Reading the interface between a nanobody and an 8-oxo-dGTP diphosphatase

The target is an 8-oxo-dGTP diphosphatase from Planctomycetia: MSEIKKIAIAVVEDNGRFLVGPRCSDDPLNGLNEFPGGKVEPGETVVAAAIRECNEEAGIEVRAVGFYPMTIHHYDHVSVELNFIACVPAGESELQNEFRWIERELLAEYAFPEGNAEILATLANQTTPKPLF

The starting binder is a 121-residue nanobody: QVQLQESGGGLVQAGGSLRLSCAASRSLKNLLAMNWYRQPPGMQRELVATITDSGTTNYADSVKGRFTISRDRARNTVYLQMNSLKPEDTGVYYCNALLLRANRADPYHYWGQGTQVTVSS

Computed backbone of the complex, before any changes:
Amino acid sequence: MSEIKKIAIAVVEDNGRFLVGPRCSDDPLNGLNEFPGGKVEPGETVVAAAIRECNEEAGIEVRAVGFYPMTIHHYDHVSVELNFIACVPAGESELQNEFRWIERELLAEYAFPEGNAEILATLANQTTPKPLF
Amino acid sequence: QVQLQESGGGLVQAGGSLRLSCAASRSLKNLLAMNWYRQPPGMQRELVATITDSGTTNYADSVKGRFTISRDRARNTVYLQMNSLKPEDTGVYYCNALLLRANRADPYHYWGQGTQVTVSS
């Protein structure tokens, strides 16, 4: 039986710019960029996790407004489910951990993990996220 | 940087037992799974056993019922108990940690140096 690990990723947009930061992992030599995000905790929704991770990592309060397409990546006996939550700023906050705003048109010029290829294509095509309901 | 160190390999007669240990240099945040792989002489490396972060275990058919993977979280160590060993189990055994890089999709494997297991007839 394959175990599924759920990840919530906040795609925060403000005036055509997206919130992006450098990787805070053991692998700083790659110079990759990331959206805020992390593991969905037991009893937590993907929406709640995305909001929580934004505050913890980037120091910003956000409101979820929709969903971009989800992706799944398979690794032997474990699968990783990436949930991309469309968010907007919900208040005044001071960005931290080197997060900054990147214009939509410039996202392709930055290196991101390969697992983000689909979300980057989605954003480049200006696809409207599915509403929360 | 995470380092994995295997121990417990050696020479054993068929029907015997060995217990392999793999110590991680520190606690493994964002762990997806710990694995044991083996590379038999002249063959490709193959997955032998997996223990996921939640504790679920999986085994290759060739070792089911004879091998047991377990994890001691307090000691940052994973074990492979190998019973009823056969000459076909001979090879270099590698500890492997599959980590999710910092809340991202690009998991990667950390590998140990390997420990030799030789099962004589």

Numbering is sequential along each chain and follows no antibody scheme. All structures and binding effects here are computed, and none is measured.

The site combines target strands bearing E3, K5, I7, V78 and V80, a loop bearing Y75 and H77, and a pocket lined by R23, E34 and L82. Beside the pocket lie the D26 to L29 loop and the P113 to N116 segment. The binder's CDR1 touches the strands and D26, CDR2 meets E3, K5 and H77, and CDR3 reaches into the pocket. Each step makes substitutions in the binder and is compared with the reference, the best design so far.

Step 1 is L31F+L32Y+T56L+A105S. Binder L32 packs on target K5, V78 and V80, while A105 touches target L82 and G115 and hydrogen-bonds through its backbone to Y75. T56 grazes target E3, and L31 has no steady partner. Checked in silico, this looks like a downgrade, and the start remains the reference. No reliable pose emerges, so crowding by the tyrosine is only a guess.

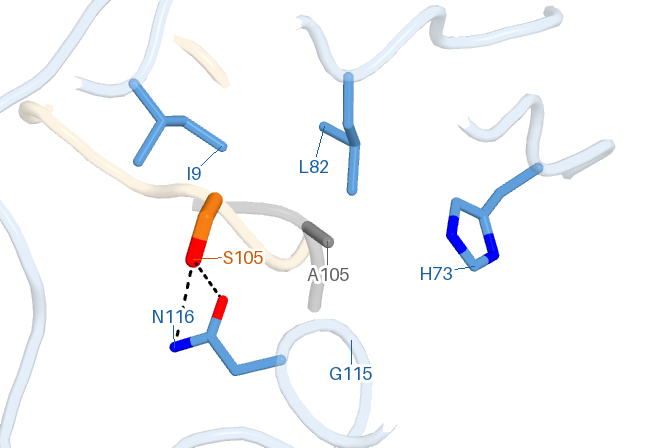
A105S is shown near target I9, H73, L82, G115 and N116, with the old side chain gray, the new one orange and the target's residues blue. These views use one predicted model apiece and draw its polar contacts as dashes; the text counts only contacts that most of the models share.

In step 2 the binder is changed by N103T+P107V, where N103 rests on target G37 and P107 on target Y75. The predicted result is no net effect on binding, so the reference stays. V107 keeps the Y75 contact, while T103 only brushes target E34. Binder R101 gains packing on target L29, perhaps offsetting losses such as the salt bridge from binder D53 to target K5.

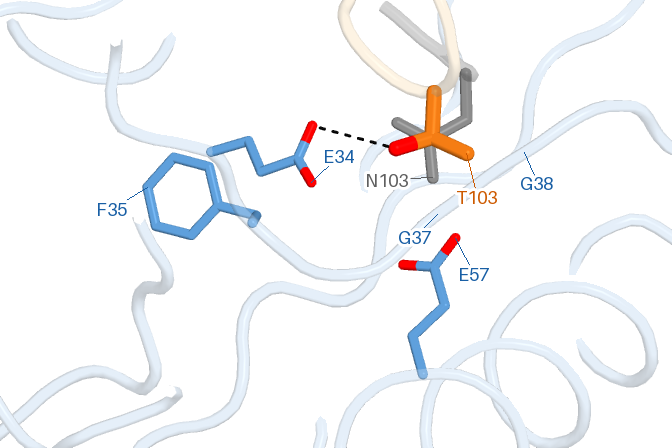
N103T is shown with target E34, F35, G37, G38 and E57.

Step 3, T50S+T52Q+S54H+N58T, alters CDR2. Binder T50 and N58 pack on target H77, and T52 and S54 hydrogen-bond to target E3. Predicted affinity decreases, and the set is dropped. The complex cannot be modelled with confidence. Plausibly, the larger glutamine and histidine misplace the hydrogen-bonding groups that E3 accepts.

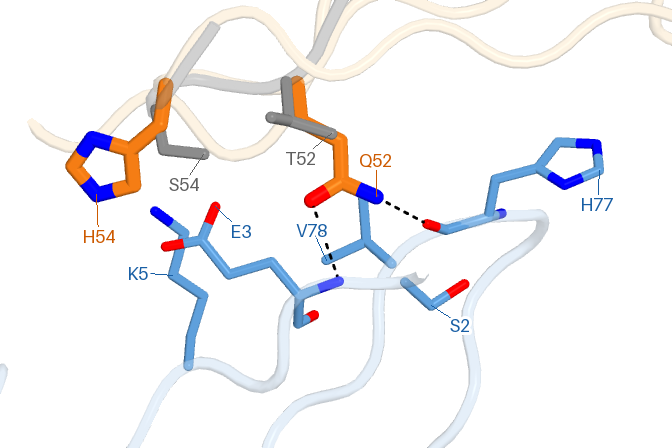
T52Q and S54H are shown with target S2, E3, K5, H77 and V78.

Step 4 is R101L+A102G. Binder R101 forms a salt bridge with target D27 but also lies against the positively charged target R23, and A102 skims target E34. With this pair, the binder is predicted to bind more tightly, and it becomes the reference. L101 packs on target D27 and L29 and hydrogen-bonds to R23 through its backbone, while binder R104 gains a salt bridge to target E57. Relieving the repulsion probably outweighs the lost D27 bridge, though the flexibility of G102 may contribute.

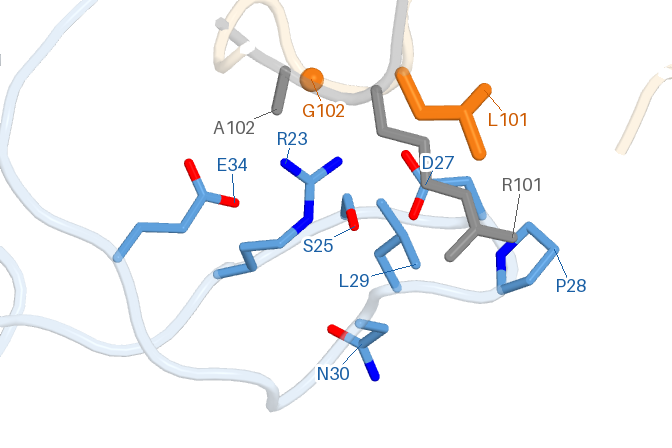
R101L and A102G are shown with target R23, S25, D27, P28, L29, N30 and E34.

Step 5 assesses R26G+T56D+L98F+D106R. Binder R26 pairs with target D26, T56 grazes target E3, and L98 packs on target Y75. D106 touches target L29 and P113 and hydrogen-bonds to the G115 backbone. Predicted binding is weaker than that of the reference, which stands. G26 loses the salt bridge, D56 puts a negative charge beside E3, and R106 retains only L29. These costs may hide any benefit from F98, which also reaches target V78.

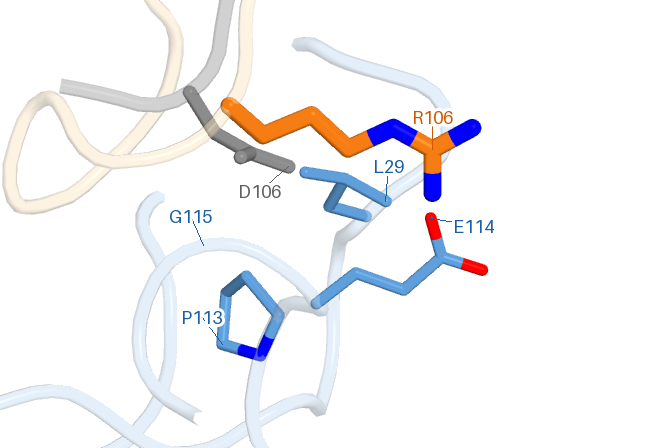
D106R is shown with target L29, P113, E114 and G115.

Step 6 is Y108Q+Y110N. Binder Y108 packs on target P28, and Y110 lightly touches target D27 and P28. Computationally this looks like a wash, and it is not kept. Q108 just reaches target L29, and N110 has no steady contact. Both rings therefore seem peripheral to the interface.

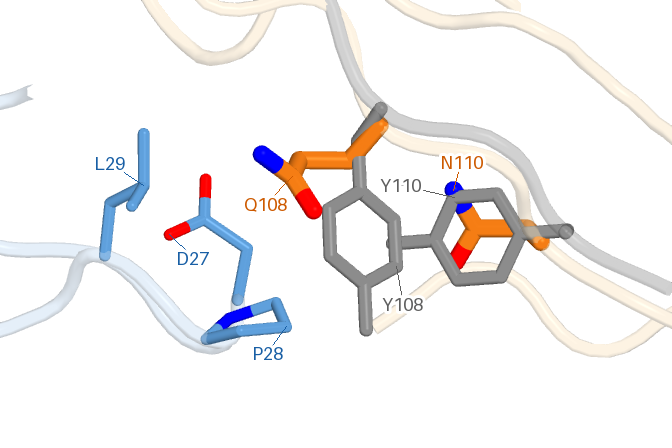
Y108Q and Y110N are shown with target D27, P28 and L29.

In step 7 the binder receives L32G+Y110D, replacing the leucine on target K5, V78 and V80 and the tyrosine near target D27 and P28. What follows is a large predicted impairment, and the reference is unchanged. No trustworthy pose is found. Since step 6 tolerates losing Y110, the missing leucine is the likelier cause, although an aspartate near D27 could add repulsion.

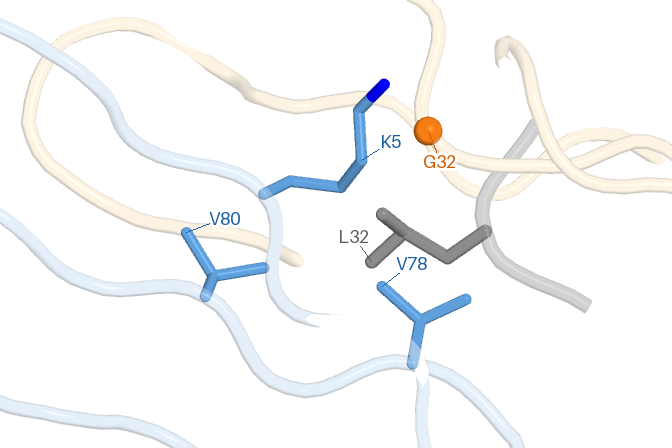
L32G is shown with target K5, V78 and V80.

Step 8 is K29S+S54G+N58Y+R104G. Binder K29 has no steady partner, S54 hydrogen-bonds to target E3, N58 packs on target H77, and R104 forms salt bridges with target E34 and E57. Predicted affinity increases greatly, giving a new reference. The backbones of S29 and G54 hydrogen-bond to target K39 and E3, respectively. Y58 keeps H77 and bonds to the backbone of target M1. G104 makes only faint contacts, but binder N103 now bonds to the backbone of target F35. Burying an arginine costs hydration and space, so removing it may let CDR3 settle, though no single substitution can claim the gain.

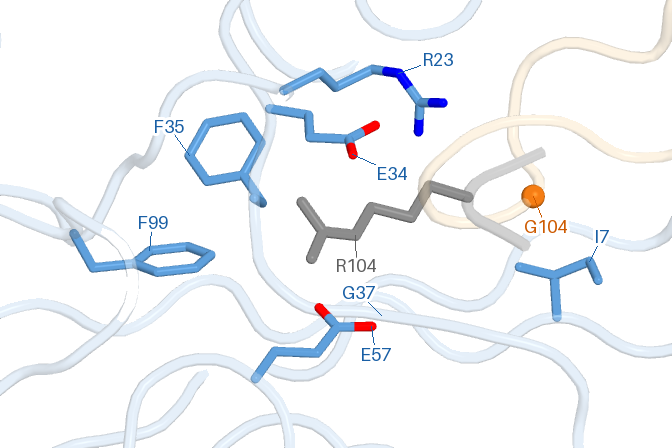
R104G is shown with target I7, R23, E34, F35, G37, E57 and F99.

Step 9 is D53T+L98V+A105V+P107I. Binder D53 forms a salt bridge with target K5, L98 and P107 pack on target Y75, and A105 touches target L82 and G115. With these, the modelled binder appears to bind far less tightly, and they are discarded. T53 loses the bridge and the shorter V98 loses Y75, which I107 still touches. V105 meets target I9, G115 and N116, where its branched side chain may be too bulky.

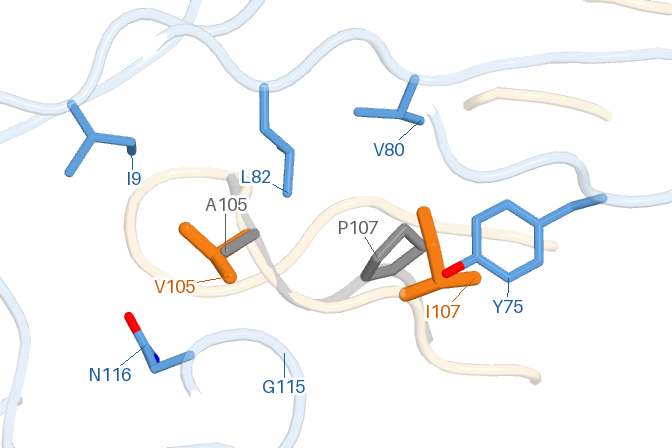
A105V and P107I are shown with target I9, Y75, V80, L82, G115 and N116.

Step 10 assesses P107V+Y108R, at binder residues resting on target Y75 and P28, respectively. Predicted binding is stronger than that of the reference, and the pair is carried forward. V107 stays on Y75, and R108 only brushes target P28 and L29, so these contacts explain little. New backbone hydrogen bonds from binder Q1 to target D26 and binder G102 to target R23 suggest a small repositioning.

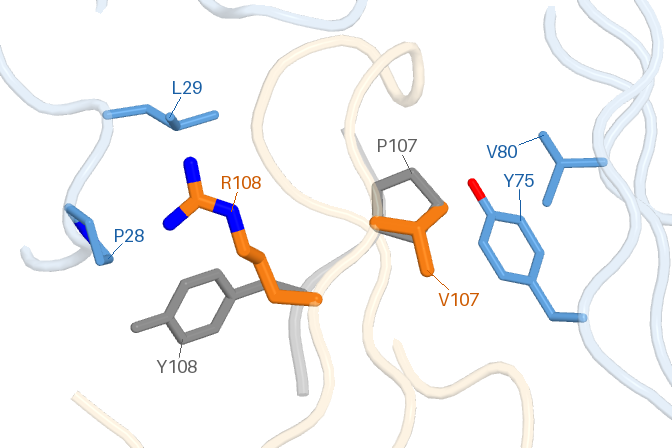
P107V and Y108R are shown with target P28, L29, Y75 and V80.

Step 11 is L32F+G102E. Binder L32 sits on target K5, V78 and V80, and the G102 backbone bonds to target R23. In silico this looks like a major downgrade, so the reference holds. F32 adds a contact with target S79, and E102 forms a salt bridge with R23 but approaches the negative target E34. Binder Q1 and S29 lose their hydrogen bonds, suggesting that the added bulk displaces the binder. New contacts need not mean a better fit.

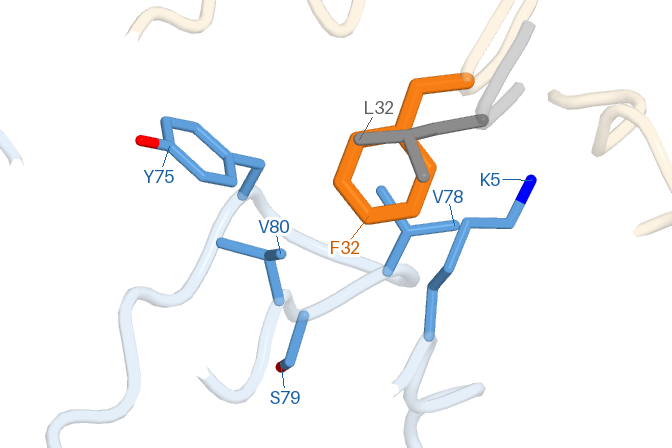
L32F is shown with target K5, Y75, V78, S79 and V80.

In step 12 the binder is changed by S29K+T52V+L101I+D106G. Binder S29 hydrogen-bonds to target K39 and T52 to target E3, L101 packs on target D27 and L29, and D106 bonds to the backbone of target E114 and G115 while lying near E34. No net effect on binding is predicted, and the set is not adopted. All those hydrogen bonds go, and I101 packs only lightly. Compensation may come from removing the charge near E34 and from new backbone bonds, binder A105 to target G115 and binder V107 to target E114.

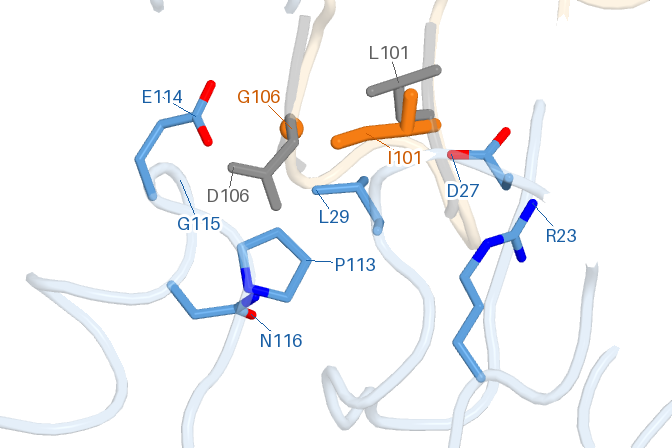
D106G and L101I are shown with target R23, D27, L29, P113, E114, G115 and N116.

Step 13 is L32I+T50I+G102L+R108F. Binder L32 covers target K5, V78 and V80, T50 touches target H77, G102 bonds to target R23, and R108 grazes target P28 and L29. Predicted affinity falls steeply, and the reference is retained. I50 and F108 find packing partners, but I32 trades K5 and V80 for target Y75. L102 loses the backbone bond and sets a hydrocarbon against target R23 and E34. As in step 11, positions 32 and 102 change together, so either may be responsible.

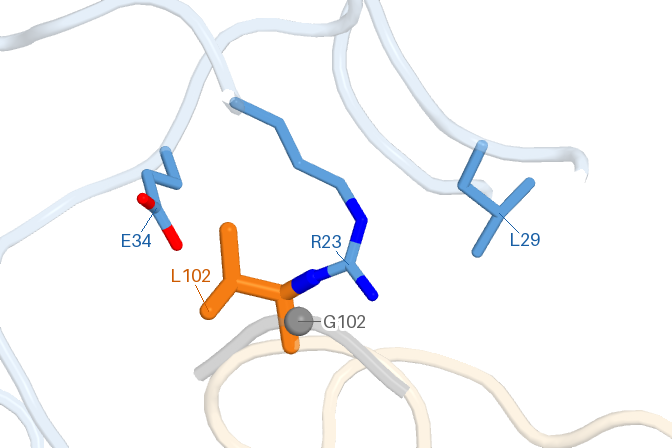
G102L is shown with target R23, L29 and E34.

Step 14 is L98F+A105G, where binder L98 packs on target Y75 and A105 on target G115. With this pair, the binder appears in the model to bind more tightly, and it becomes the reference. F98 spans target Y75 and V78, as it does in step 5. G105 barely meets the target, but binder N103 gains a bond to the backbone of target G37. Broader aromatic packing and a more compact loop could both help.

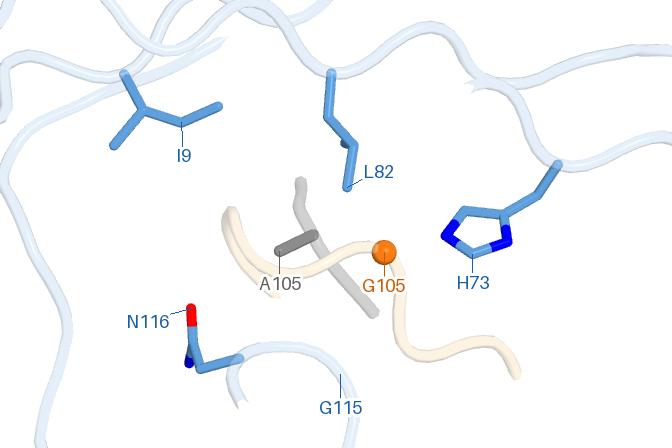
A105G is shown with target I9, H73, L82, G115 and N116.

Step 15 assesses L32V+L100A+G104D+Y110S. Binder L32 packs on target K5, V78 and V80, and L100 on target I7 and V80. G104 lies lightly against target E34 and its pocket neighbours, and Y110 skims target D27 and P28. Predicted binding is far weaker than that of the reference, so the set is rejected. Without a dependable pose, the likely reasons are the trimming of both leucines around V80 and an aspartate placed near E34.

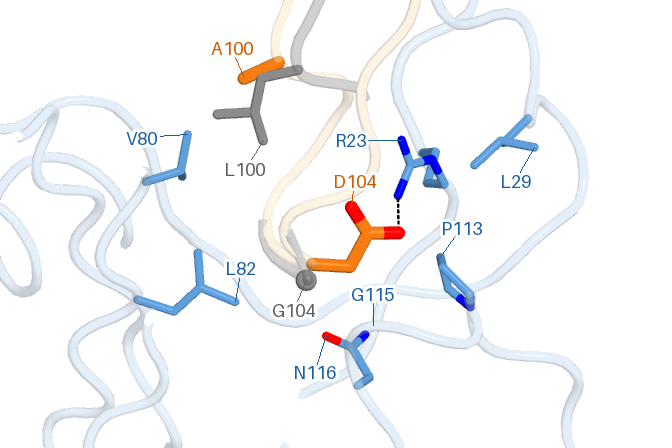
G104D and L100A are shown with target R23, L29, V80, L82, P113, G115 and N116.

The best design overall comes from step 14 and carries K29S+S54G+N58Y+L98F+R101L+A102G+R104G+A105G+P107V+Y108R. Its interface is modelled with confidence, and it is predicted to bind far better than the start: QVQLQESGGGLVQAGGSLRLSCAASRSLSNLLAMNWYRQPPGMQRELVATITDGGTTYYADSVKGRFTISRDRARNTVYLQMNSLKPEDTGVYYCNAFLLLGNGGDVRHYWGQGTQVTVSS

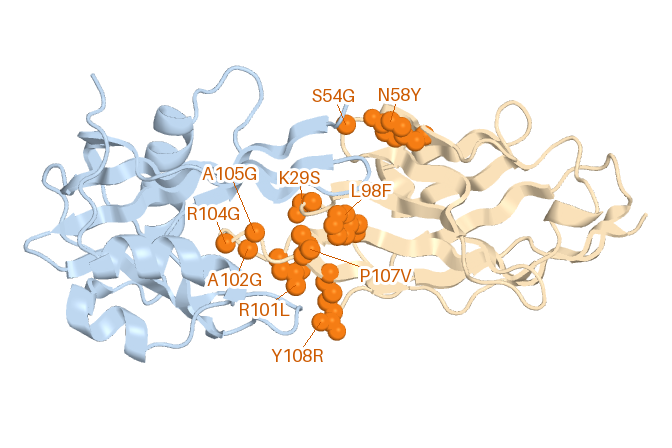
The final complex is shown with the target pale blue, the binder pale orange and side chains that differ from the start as orange spheres.

The predictions favor a hydrophobic core of binder L32, F98, L100 and V107 over target I7, Y75, V78 and V80. Every set that replaces L32 fares worse, although that position never changes alone. Around the core, they favor keeping binder R26 and D53 opposite target D26 and K5, small residues at 52 and 54 that can hydrogen-bond to target E3, and T50 and Y58 on target H77.

In the pocket, they favor an uncharged hydrophobic residue at binder 101, glycines at 102, 104 and 105, and N103 bonding to the target backbone. Positions 106, 108 and 110 seem more forgiving. Since substitutions always come in groups, each preference is an inference, but the predictions argue against bulk at the CDR3 tip, thinning the hydrophobic core, and like charges beside target E3, R23 or E34.